# Fitting an antibody to a Pseudofrankia protein

The target was a helicase-associated domain-containing protein from an unclassified Pseudofrankia, possibly just one domain of it. The binder was an antibody Fv, made of a VH and a VL chain.

Target sequence: MSAPPDPAAEAEAAEFERGLHAIRVHAAGHGTTEVPHGYVDESGFPLAVWVAVQREAHLEQRLGDARRAALVRLPGWRWLWRLSARLDRCDLLRPHSELENDSSQAR

Starting design: VH: QVQLVESGGGSVQPGRSLRLSCEASGFTFRVSVLHWVRQPPGKGLEWVSSIVSVAPFIAYADSVKGRFTISRDNARNSLYLQMNSLRLEDTAFYYCAKEDIPFVPSAPYKEYWGQGTLVTVSS VL: QSVLTQPPSASGTPGQRVTISCSGSSSNIGALGVYWYQQLPGTAPKLLIYRNNERPSGVPDRFSGSRSGTSASLAISGLRSEDEADYYCAARDNNNTFTRVFGTGTKVTVL

Predicted structure:
């Protein structure tokens, strides 16, 4: 009476847990979950990309409640990129990818 | 099993525009960085632009900023390069490449390249 | 315009070891490591080395890579005639890791 495991869903869950571990280690060492654009941690984990994936999933309402709860407990977690720090690169990403008035204020 | 095929190359005069396409087949959905890389005939490789497949990260080489625009259409498994204000030095083979991002240690690094499409800018 | 610097050529006889250097900066090779590509005439580049010293499946172990500070090196041991090709290093930049900055290229000739 059980549904067969979905290999794609299991892989995605493993990737979330790996990233959650990486961002927790980062936060423990730096006091914040803010990462530089494109940041890769000491183990070679592409942490900035992983953060972006979570933020996009949230903005598209695809991030489950348990994952969202785990992320918002992290120190300094934000749902929007800090626009002013990267304006020379953000003019191609500005309005469609960042909603400064949106989720970080509601949290 | 992933195949990348570039198209849209051709000959144009300086100041004109072209749009390159790269279509993926055999694609399994994975977070990726997609690249355009060019090579003038008889010369070296030059990175042009990159975009992350599921995130709003885009980068351009200084030589093309303000003239070229990278974009993607995930529903069509397609990558694009809009090339405006073309110059003689933009003449090159243009390759697309896809770099899968392994978020777990057991996943191997995978990188795929197309065979290129030629863009010739001449008067 | 970021560019990694390589010697324009290198040569050796069959069986010898050839090394190719790649010089970058603290923001690219020094921070995020190096990739190496082989390009045979008339073909797309082929990845030989990623993350400084790792080989994709199918790449022979006579190709090896290393990084020290802001420089990297590719070594080709047991040089063979089919190794005659152009070789490029590449790196990401710490200010934008989605980039792939290439080196100037090295033509390896097998004598």
């Amino acid at each position: 009476m059980s549904a067969p495991p979905d290999p794609a869903a299991e892989a995605e869950a493993a990737e979330f847990e790996r990233g959650l571990h990486a961002i927790r280690v980062h936060a423990a060492g730096h006091g914040t979950t803010e990462v530089p654009h494109g940041y890769v941690d000491e183990s070679g984990f592409p942490l900035a990309v992983w953060v972006a994936v979570q933020r996009e999933a949230h903005l598209e309402q695809r991030l489950g409640d348990a994952r969202r709860a785990a992320l918002v407990r992290l120190p300094g977690w934000r749902w929007l990129w800090r626009l002013s720090a990267r304006l020379d690169r953000c003019d191609l990403l500005r309005p469609h990818s960042e909603l400064e008035n949106d989720s970080s204020q509601a949290r | 099993q992933v195949q990348l095929v570039e198209s849209g190359g051709g000959s144009v005069q300086p100041g004109r525009s072209l749009r390159l396409s790269c279509e993926a087949s055999g694609f399994t959905f994975r977070v990726s960085v997609l690249h355009w890389v060019r090579q003038p005939p008889g010369k070296g490789l030059e990175w042009v632009s990159s975009i992350v497949s599921v995130a709003p990260f885009i980068a351009y080489a200084d030589s093309v900023k303000g003239r070229f625009t990278i974009s993607r259409d995930n529903a069509r498994n397609s990558l694009y390069l809009q090339m405006n204000s073309l110059r003689l030095e933009d003449t090159a083979f243009y390759y697309c490449a896809k770099e899968d991002i392994p978020f777990v240690p057991s996943a191997p690094y995978k990188e795929y390249w197309g065979q290129g499409t030629l863009v010739t800018v001449s008067s | 315009q970021s560019v990694l610097t390589q010697p324009p050529s290198a040569s050796g006889t069959p069986g010898q070891r050839v090394t190719i250097s790649c010089s970058g900066s603290s923001s690219n090779i020094g921070a995020l490591g190096v990739y190496w590509y082989q390009q045979l005439p008339g073909t797309a580049p082929k990845l030989l080395i990623y993350r400084n010293n790792e080989r994709p499946s199918g790449v022979p172990d006579r190709f090896s890579g290393s990084r020290s500070g802001t420089s990297a090196s590719l070594a080709i041991s047991g040089l063979r005639s089919e190794d005659e090709a152009d070789y490029y290093c590449a790196a990401r930049d710490n200010n934008n890791t989605f980039t792939r900055v290439f080196g100037t290229g090295t033509k390896v000739t097998v004598l």

Nothing was measured here: both the structures and the verdicts on binding were computed. Numbering runs sequentially along each chain, and residues marked VH or VL are the antibody's.

The starting design gripped with three loops. In CDR-H2, VH Pro56 rested on target Glu56, and VH Phe57 on His37, Ala52 and Trp81. In CDR-H3, VH Ile101 met target Pro46 and Val49, VH Phe103 lay against Glu15, Phe45, Pro46 and Trp50, and VH Val104 touched Ala14 and Glu15. In CDR-L3, VL Thr97 hydrogen-bonded to the backbone of target Gly38, while VL Phe98 covered Gly38 and Val49.

Each step altered the best design so far, called the parent, and was compared with it.

1. VH F57Y added a hydroxyl to the ring lying against target His37, Ala52 and Trp81. The swap came out behind in the prediction and was dropped. No reliable pose emerged, so the cause is uncertain, but a hydroxyl may be costly to bury in this largely nonpolar patch.

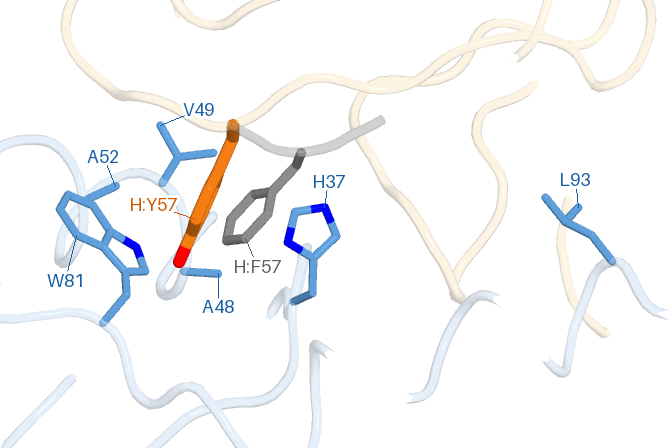
VH F57Y near target His37, Ala52 and Trp81, with the old side chain gray, the new one orange and target residues blue. Each close-up shows one of several predicted models, with close polar atoms joined by dashes; the text counts only contacts that most of the models share.

2. VL T97F replaced the threonine that touched target Gly38 and bonded to its backbone. The predicted effect was positive, and this became the parent. Phe97 made a backbone-to-backbone hydrogen bond with Gly38 and also reached Val40 and Pro46, probably gaining by covering those nonpolar side chains. The binder shifted, bringing VH Val54 onto target Val53 and VH Phe103 onto Val49 and Val53, while VH Ile101 left Pro46.

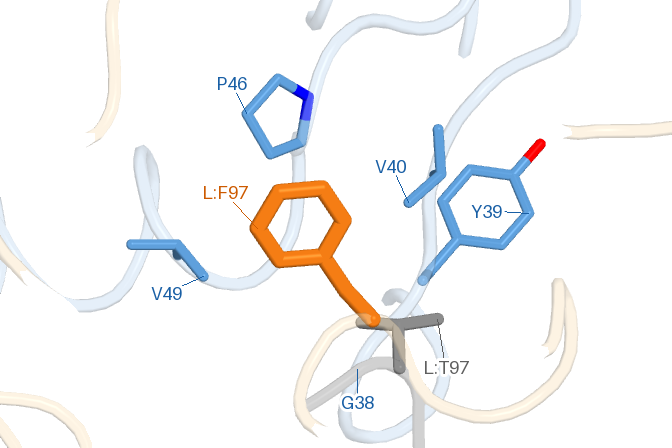
VL T97F with target Gly38, Val40 and Pro46.

3. VH A59T enlarged a CDR-H2 residue that had no consistent target contact. It was predicted to be damaging and was not kept. Threonine found no partner either, and the pose moved, parting VH Phe57 from target Ala48 and VH Ile101 from Val49. The branched side chain may have disturbed how the loop sat.

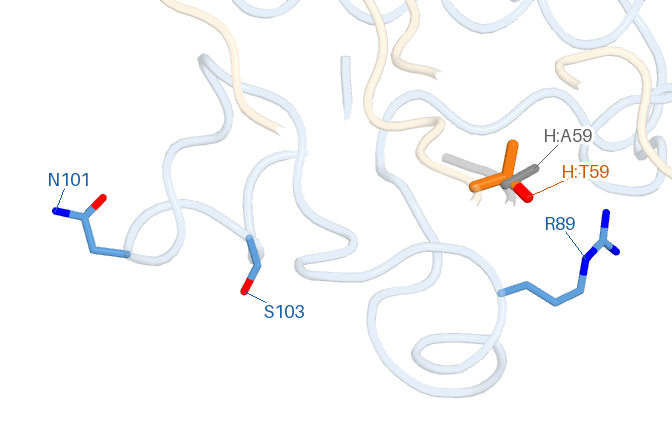
VH A59T with target Arg89, Asn101 and Ser103.

4. VH V33L lengthened a CDR-H1 side chain that also lacked a regular contact. This design came out ahead in the prediction and took over as parent. Leu33 stayed off the target, so the benefit was probably indirect, through a better seating of CDR-H2: VH Val52 met target Val49, VH Ala55 met Glu56, and the VH Ile58 backbone bonded to His37. In exchange, VH Ile101 and Phe103 left target Val49, and Phe103 also left Val53.

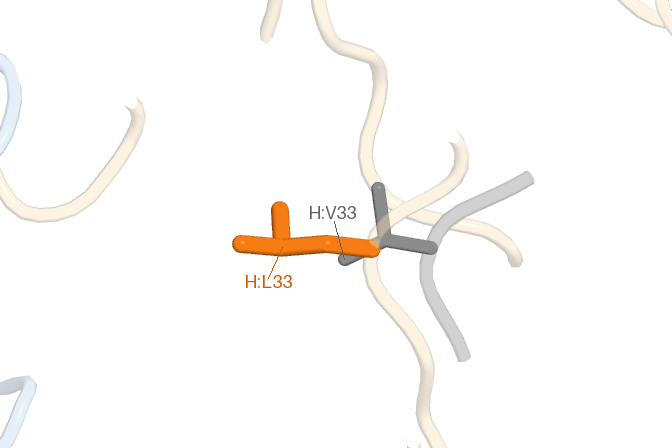
VH V33L, with no target residue close enough to draw.

5. VH R30G/F103V shrank two residues. VH Arg30 had formed a salt bridge with target Glu15, while VH Phe103 bonded to Glu15 through its backbone and lay against Glu15, Phe45, Pro46 and Trp50. The predicted effect was strongly negative, and the parent stood. The complex had no dependable pose. Losing both a charge pair and a large nonpolar contact could explain that, though the blame cannot be divided.

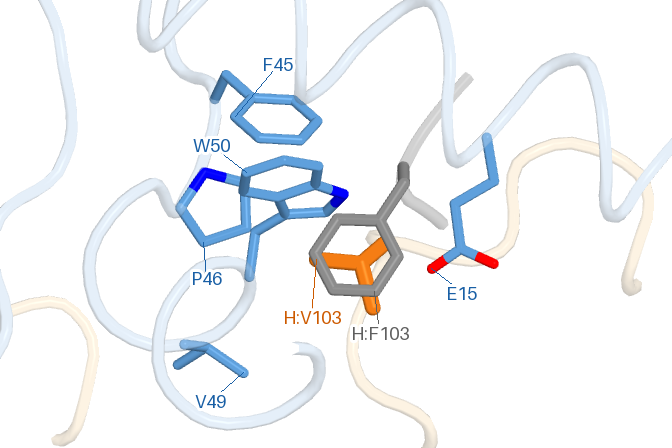
VH F103V with target Glu15, Phe45, Pro46 and Trp50.

6. VL N96T changed a CDR-L3 asparagine that only grazed target Gly38. It finished behind the parent in the prediction and was discarded. Threonine brushed His37 and Gly38, but the binder moved and VH Ala55 and Pro56 both lost target Glu56. The cost may therefore have been paid across the interface, in CDR-H2.

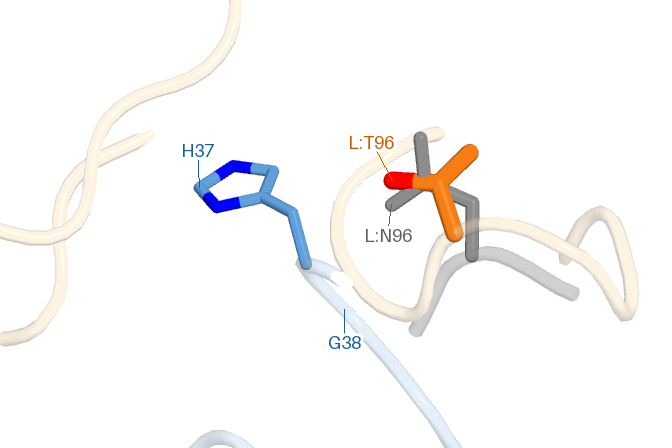
VL N96T beside target His37 and Gly38.

7. VH R30M put an uncharged side chain in place of the arginine paired with target Glu15. The prediction marked it as damaging, so arginine stayed. Methionine made no lasting contact, and the VH Phe103 backbone bond to Glu15 went too, although VH Pro56 picked up target Leu93 in the shifted pose. Leaving the glutamate without either polar partner was the likely problem.

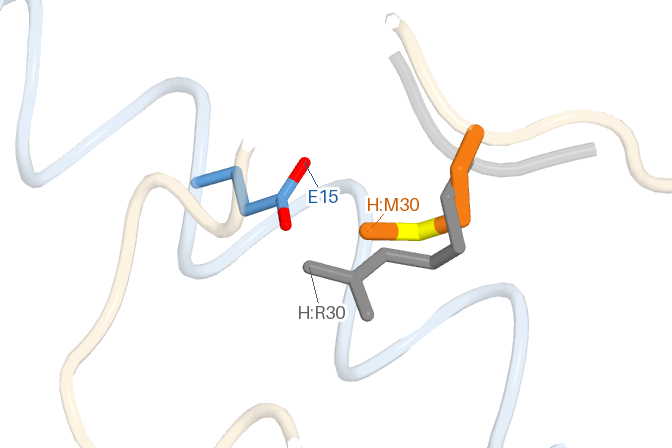
VH R30M with target Glu15.

8. VH A55V added bulk to the alanine resting on target Ala52 and Glu56. It was predicted to be tolerated, with no real gain, and the parent was retained. Valine kept only Glu56. As the pose adjusted, VH Phe103 and VL Phe98 gained target Val49, while VH Phe57 lost it and VH Pro56 lost Glu56. These trades apparently cancelled out.

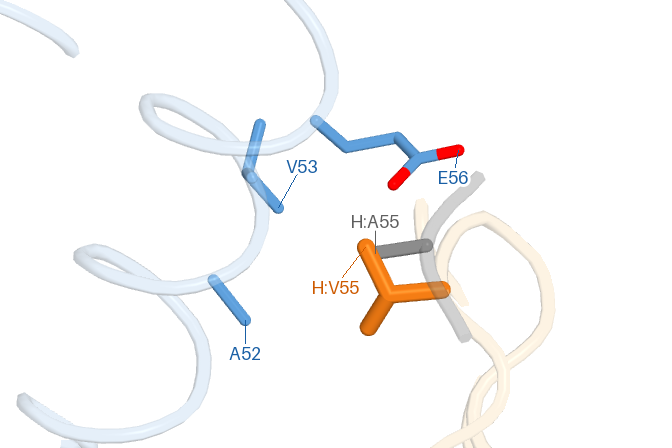
VH A55V with target Ala52, Val53 and Glu56.

9. VH V54T/VL T99Y changed a valine that leaned on target Val53 and a threonine with no steady partner. The pair was predicted to be advantageous and was carried forward. VH Thr54 only skimmed target Val53, Glu56 and Arg62, and VL Tyr99 made no regular contact. VL Phe98 replaced VL Phe97 on target Val49, and the VH Phe103 backbone bond to Glu15 disappeared. Threonine may suit that partly charged edge, but the contacts neither explain the gain nor assign it to one swap.

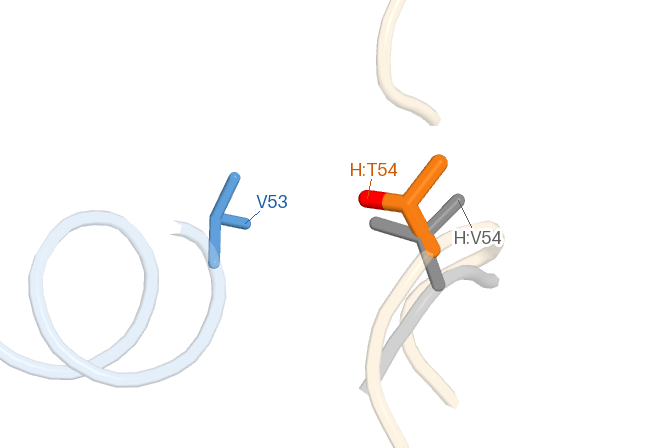
VH V54T next to target Val53.

10. VH V31A trimmed a CDR-H1 valine that sat against target Val53. The predicted effect was negative, and valine was kept. Alanine hardly reached Val53. The shifted pose restored the VH Phe103 bond to target Glu15 and the VL Phe97 contact with Val49, yet these seemingly did not make up for the thinner nonpolar packing.

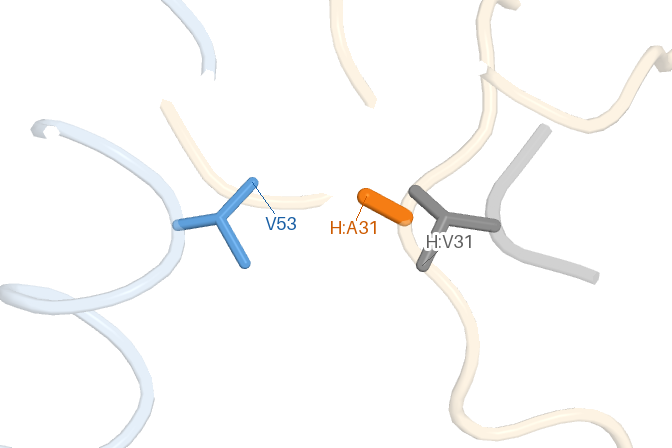
VH V31A next to target Val53.

11. VH F29G/A107Q altered one residue in CDR-H1 and one in CDR-H3, neither in steady contact with the target. The prediction put the pair ahead, making it the new parent. VH Gly29 remained out of contact, while VH Gln107 hydrogen-bonded to target Glu15. The binder shifted, losing the VH Arg30 salt bridge, the VH Val104 contact with Glu15 and the VL Phe98 contact with Val49. Glutamine plausibly took over as the glutamate's partner, but glycine may also have helped by reshaping CDR-H1, and neither was tried alone.

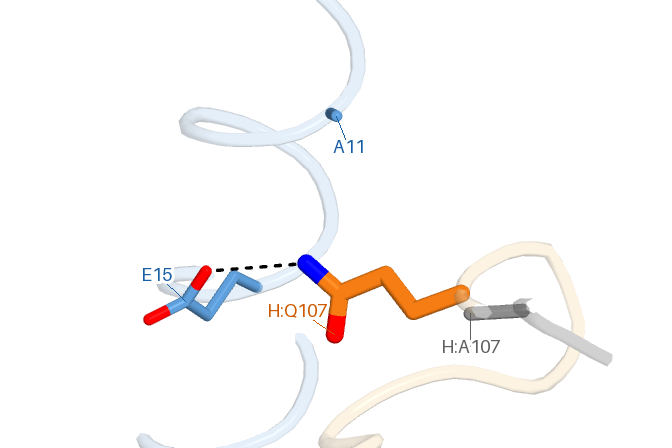
VH A107Q with target Ala11 and Glu15.

12. VL Y99P put proline in place of a CDR-L3 tyrosine that had no consistent contact. The predicted effect was neutral, and tyrosine remained. Proline made no steady contact either. In the altered pose, VL Asn95 gained a backbone-to-backbone bond with target Val40 as VL Leu32 lost its hold there. The tyrosine ring was apparently not essential.

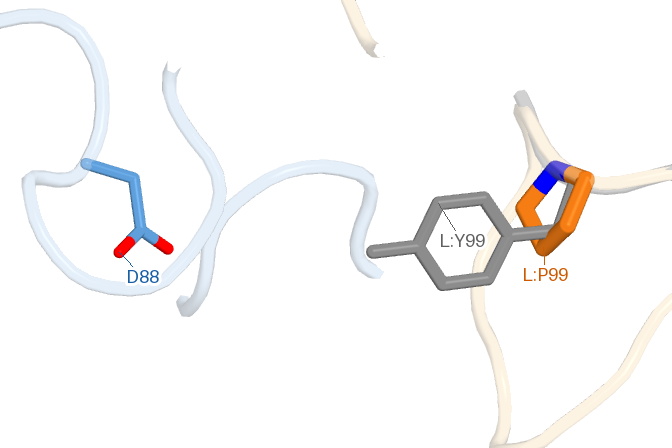
VL Y99P with target Asp88.

13. VH P56T replaced the proline nestled against target Glu56, Trp81 and Arg86. It drew level with the parent in the prediction and was not adopted. Threonine only brushed Glu56 and Arg94, but VH Arg72 formed a salt bridge with target Glu56, perhaps offsetting the lost packing.

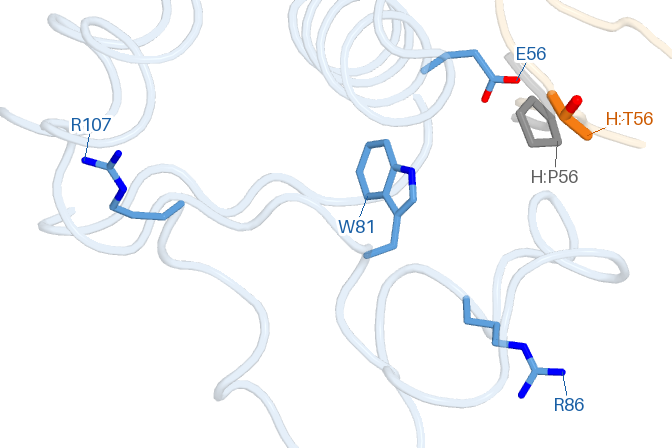
VH P56T with target Glu56, Trp81 and Arg86.

14. VL N95D placed a negative charge on a residue lightly touching target His37, Gly38 and Tyr39. The swap was predicted to be tolerated but no better, leaving the parent unchanged. Aspartate skimmed Gly38, Tyr39 and Val40, and VL Leu32 gained target Gly44. Such glancing contact probably left the charge with little to do.

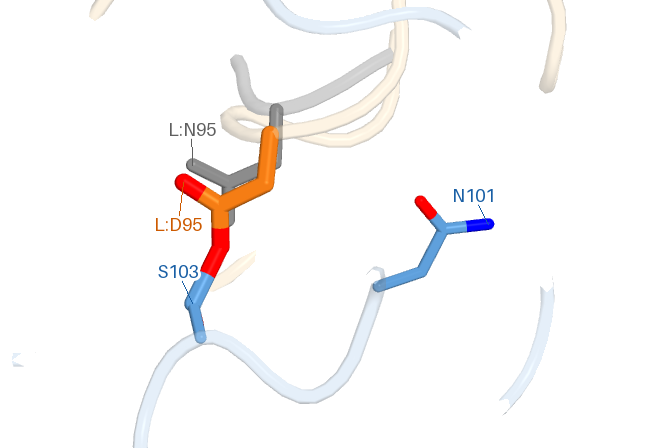
VL N95D with target Asn101 and Ser103.

15. VH F103Y added a hydroxyl to the ring set among target Glu15, Phe45, Pro46 and Trp50. It fell far behind in the prediction and was rejected. Tyrosine touched the same residues, so the contacts alone do not explain the drop. Most likely the hydroxyl was crowded, or shut away from water without a hydrogen-bond partner.

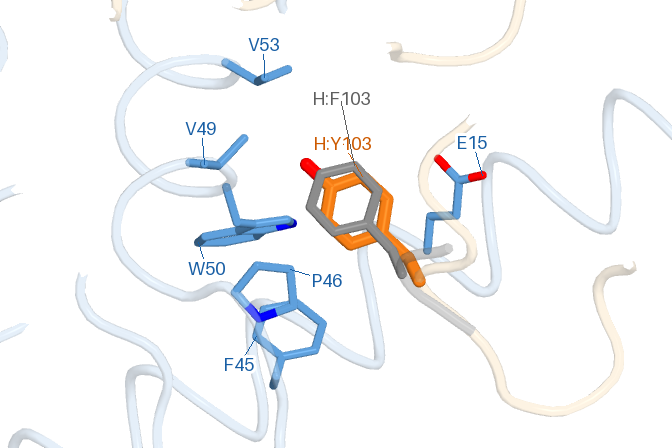
VH F103Y with target Glu15, Phe45, Pro46 and Trp50.

16. VL L32Y enlarged the CDR-L1 leucine resting on target Val40. The prediction showed essentially no change, so leucine stayed. With a shift in pose, tyrosine kept Val40, reached Gly44 and bonded to its backbone. A bond at the rim competes with water, which may be why it added so little.

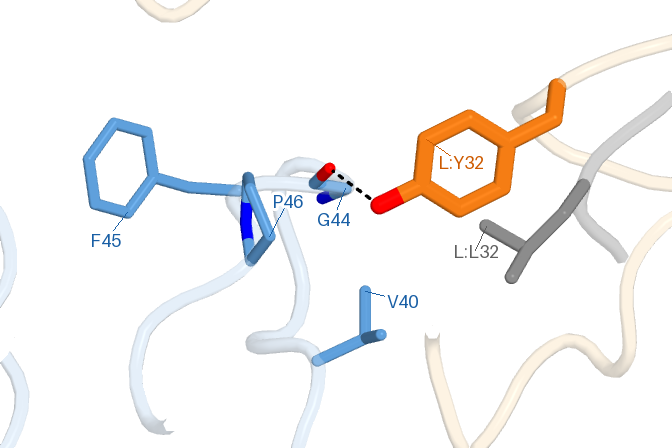
VL L32Y with target Val40 and Gly44.

The best design was the one from step 11, carrying VH F29G/V33L/V54T/A107Q and VL T97F/T99Y. It came out far ahead of the start in the prediction, with a confidently modelled interface.

Final design: VH: QVQLVESGGGSVQPGRSLRLSCEASGFTGRVSLLHWVRQPPGKGLEWVSSIVSTAPFIAYADSVKGRFTISRDNARNSLYLQMNSLRLEDTAFYYCAKEDIPFVPSQPYKEYWGQGTLVTVSS VL: QSVLTQPPSASGTPGQRVTISCSGSSSNIGALGVYWYQQLPGTAPKLLIYRNNERPSGVPDRFSGSRSGTSASLAISGLRSEDEADYYCAARDNNNFFYRVFGTGTKVTVL

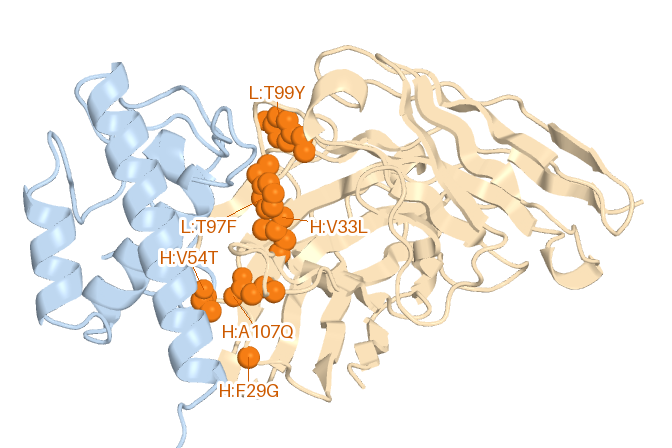
The whole final complex, with the target pale blue, the binder pale orange and side chains that differ from the start as orange spheres.

## What this target wants

The predictions favor phenylalanine at three positions: VH 103 against target Phe45, Pro46 and Trp50; VH 57 against His37, Ala48, Val49, Ala52 and Ala85; and VL 97 over Val40 and Pro46. Around them, VH Val52, Ala55, Pro56 and Val104 and VL Leu32 and Phe98 supplied further nonpolar packing. Valine was preferred to alanine at VH 31, near target Val53, and leucine to valine at VH 33, behind the interface.

They also favor hydrogen bonds along the target's His37–Gly38 loop, made in the final design by VH Ile58, VL Asn96 and VL Phe97, and a polar partner for Glu15, supplied first by VH Arg30 and later by VH Gln107.

The swaps to avoid, on these predictions, are tyrosine at VH 57 and especially VH 103, threonine at VH 59 or VL 96, and removing Glu15's partner without a replacement. VH 55 and 56 and VL 32, 95 and 99 each accepted the alternative tried, with no predicted gain in binding.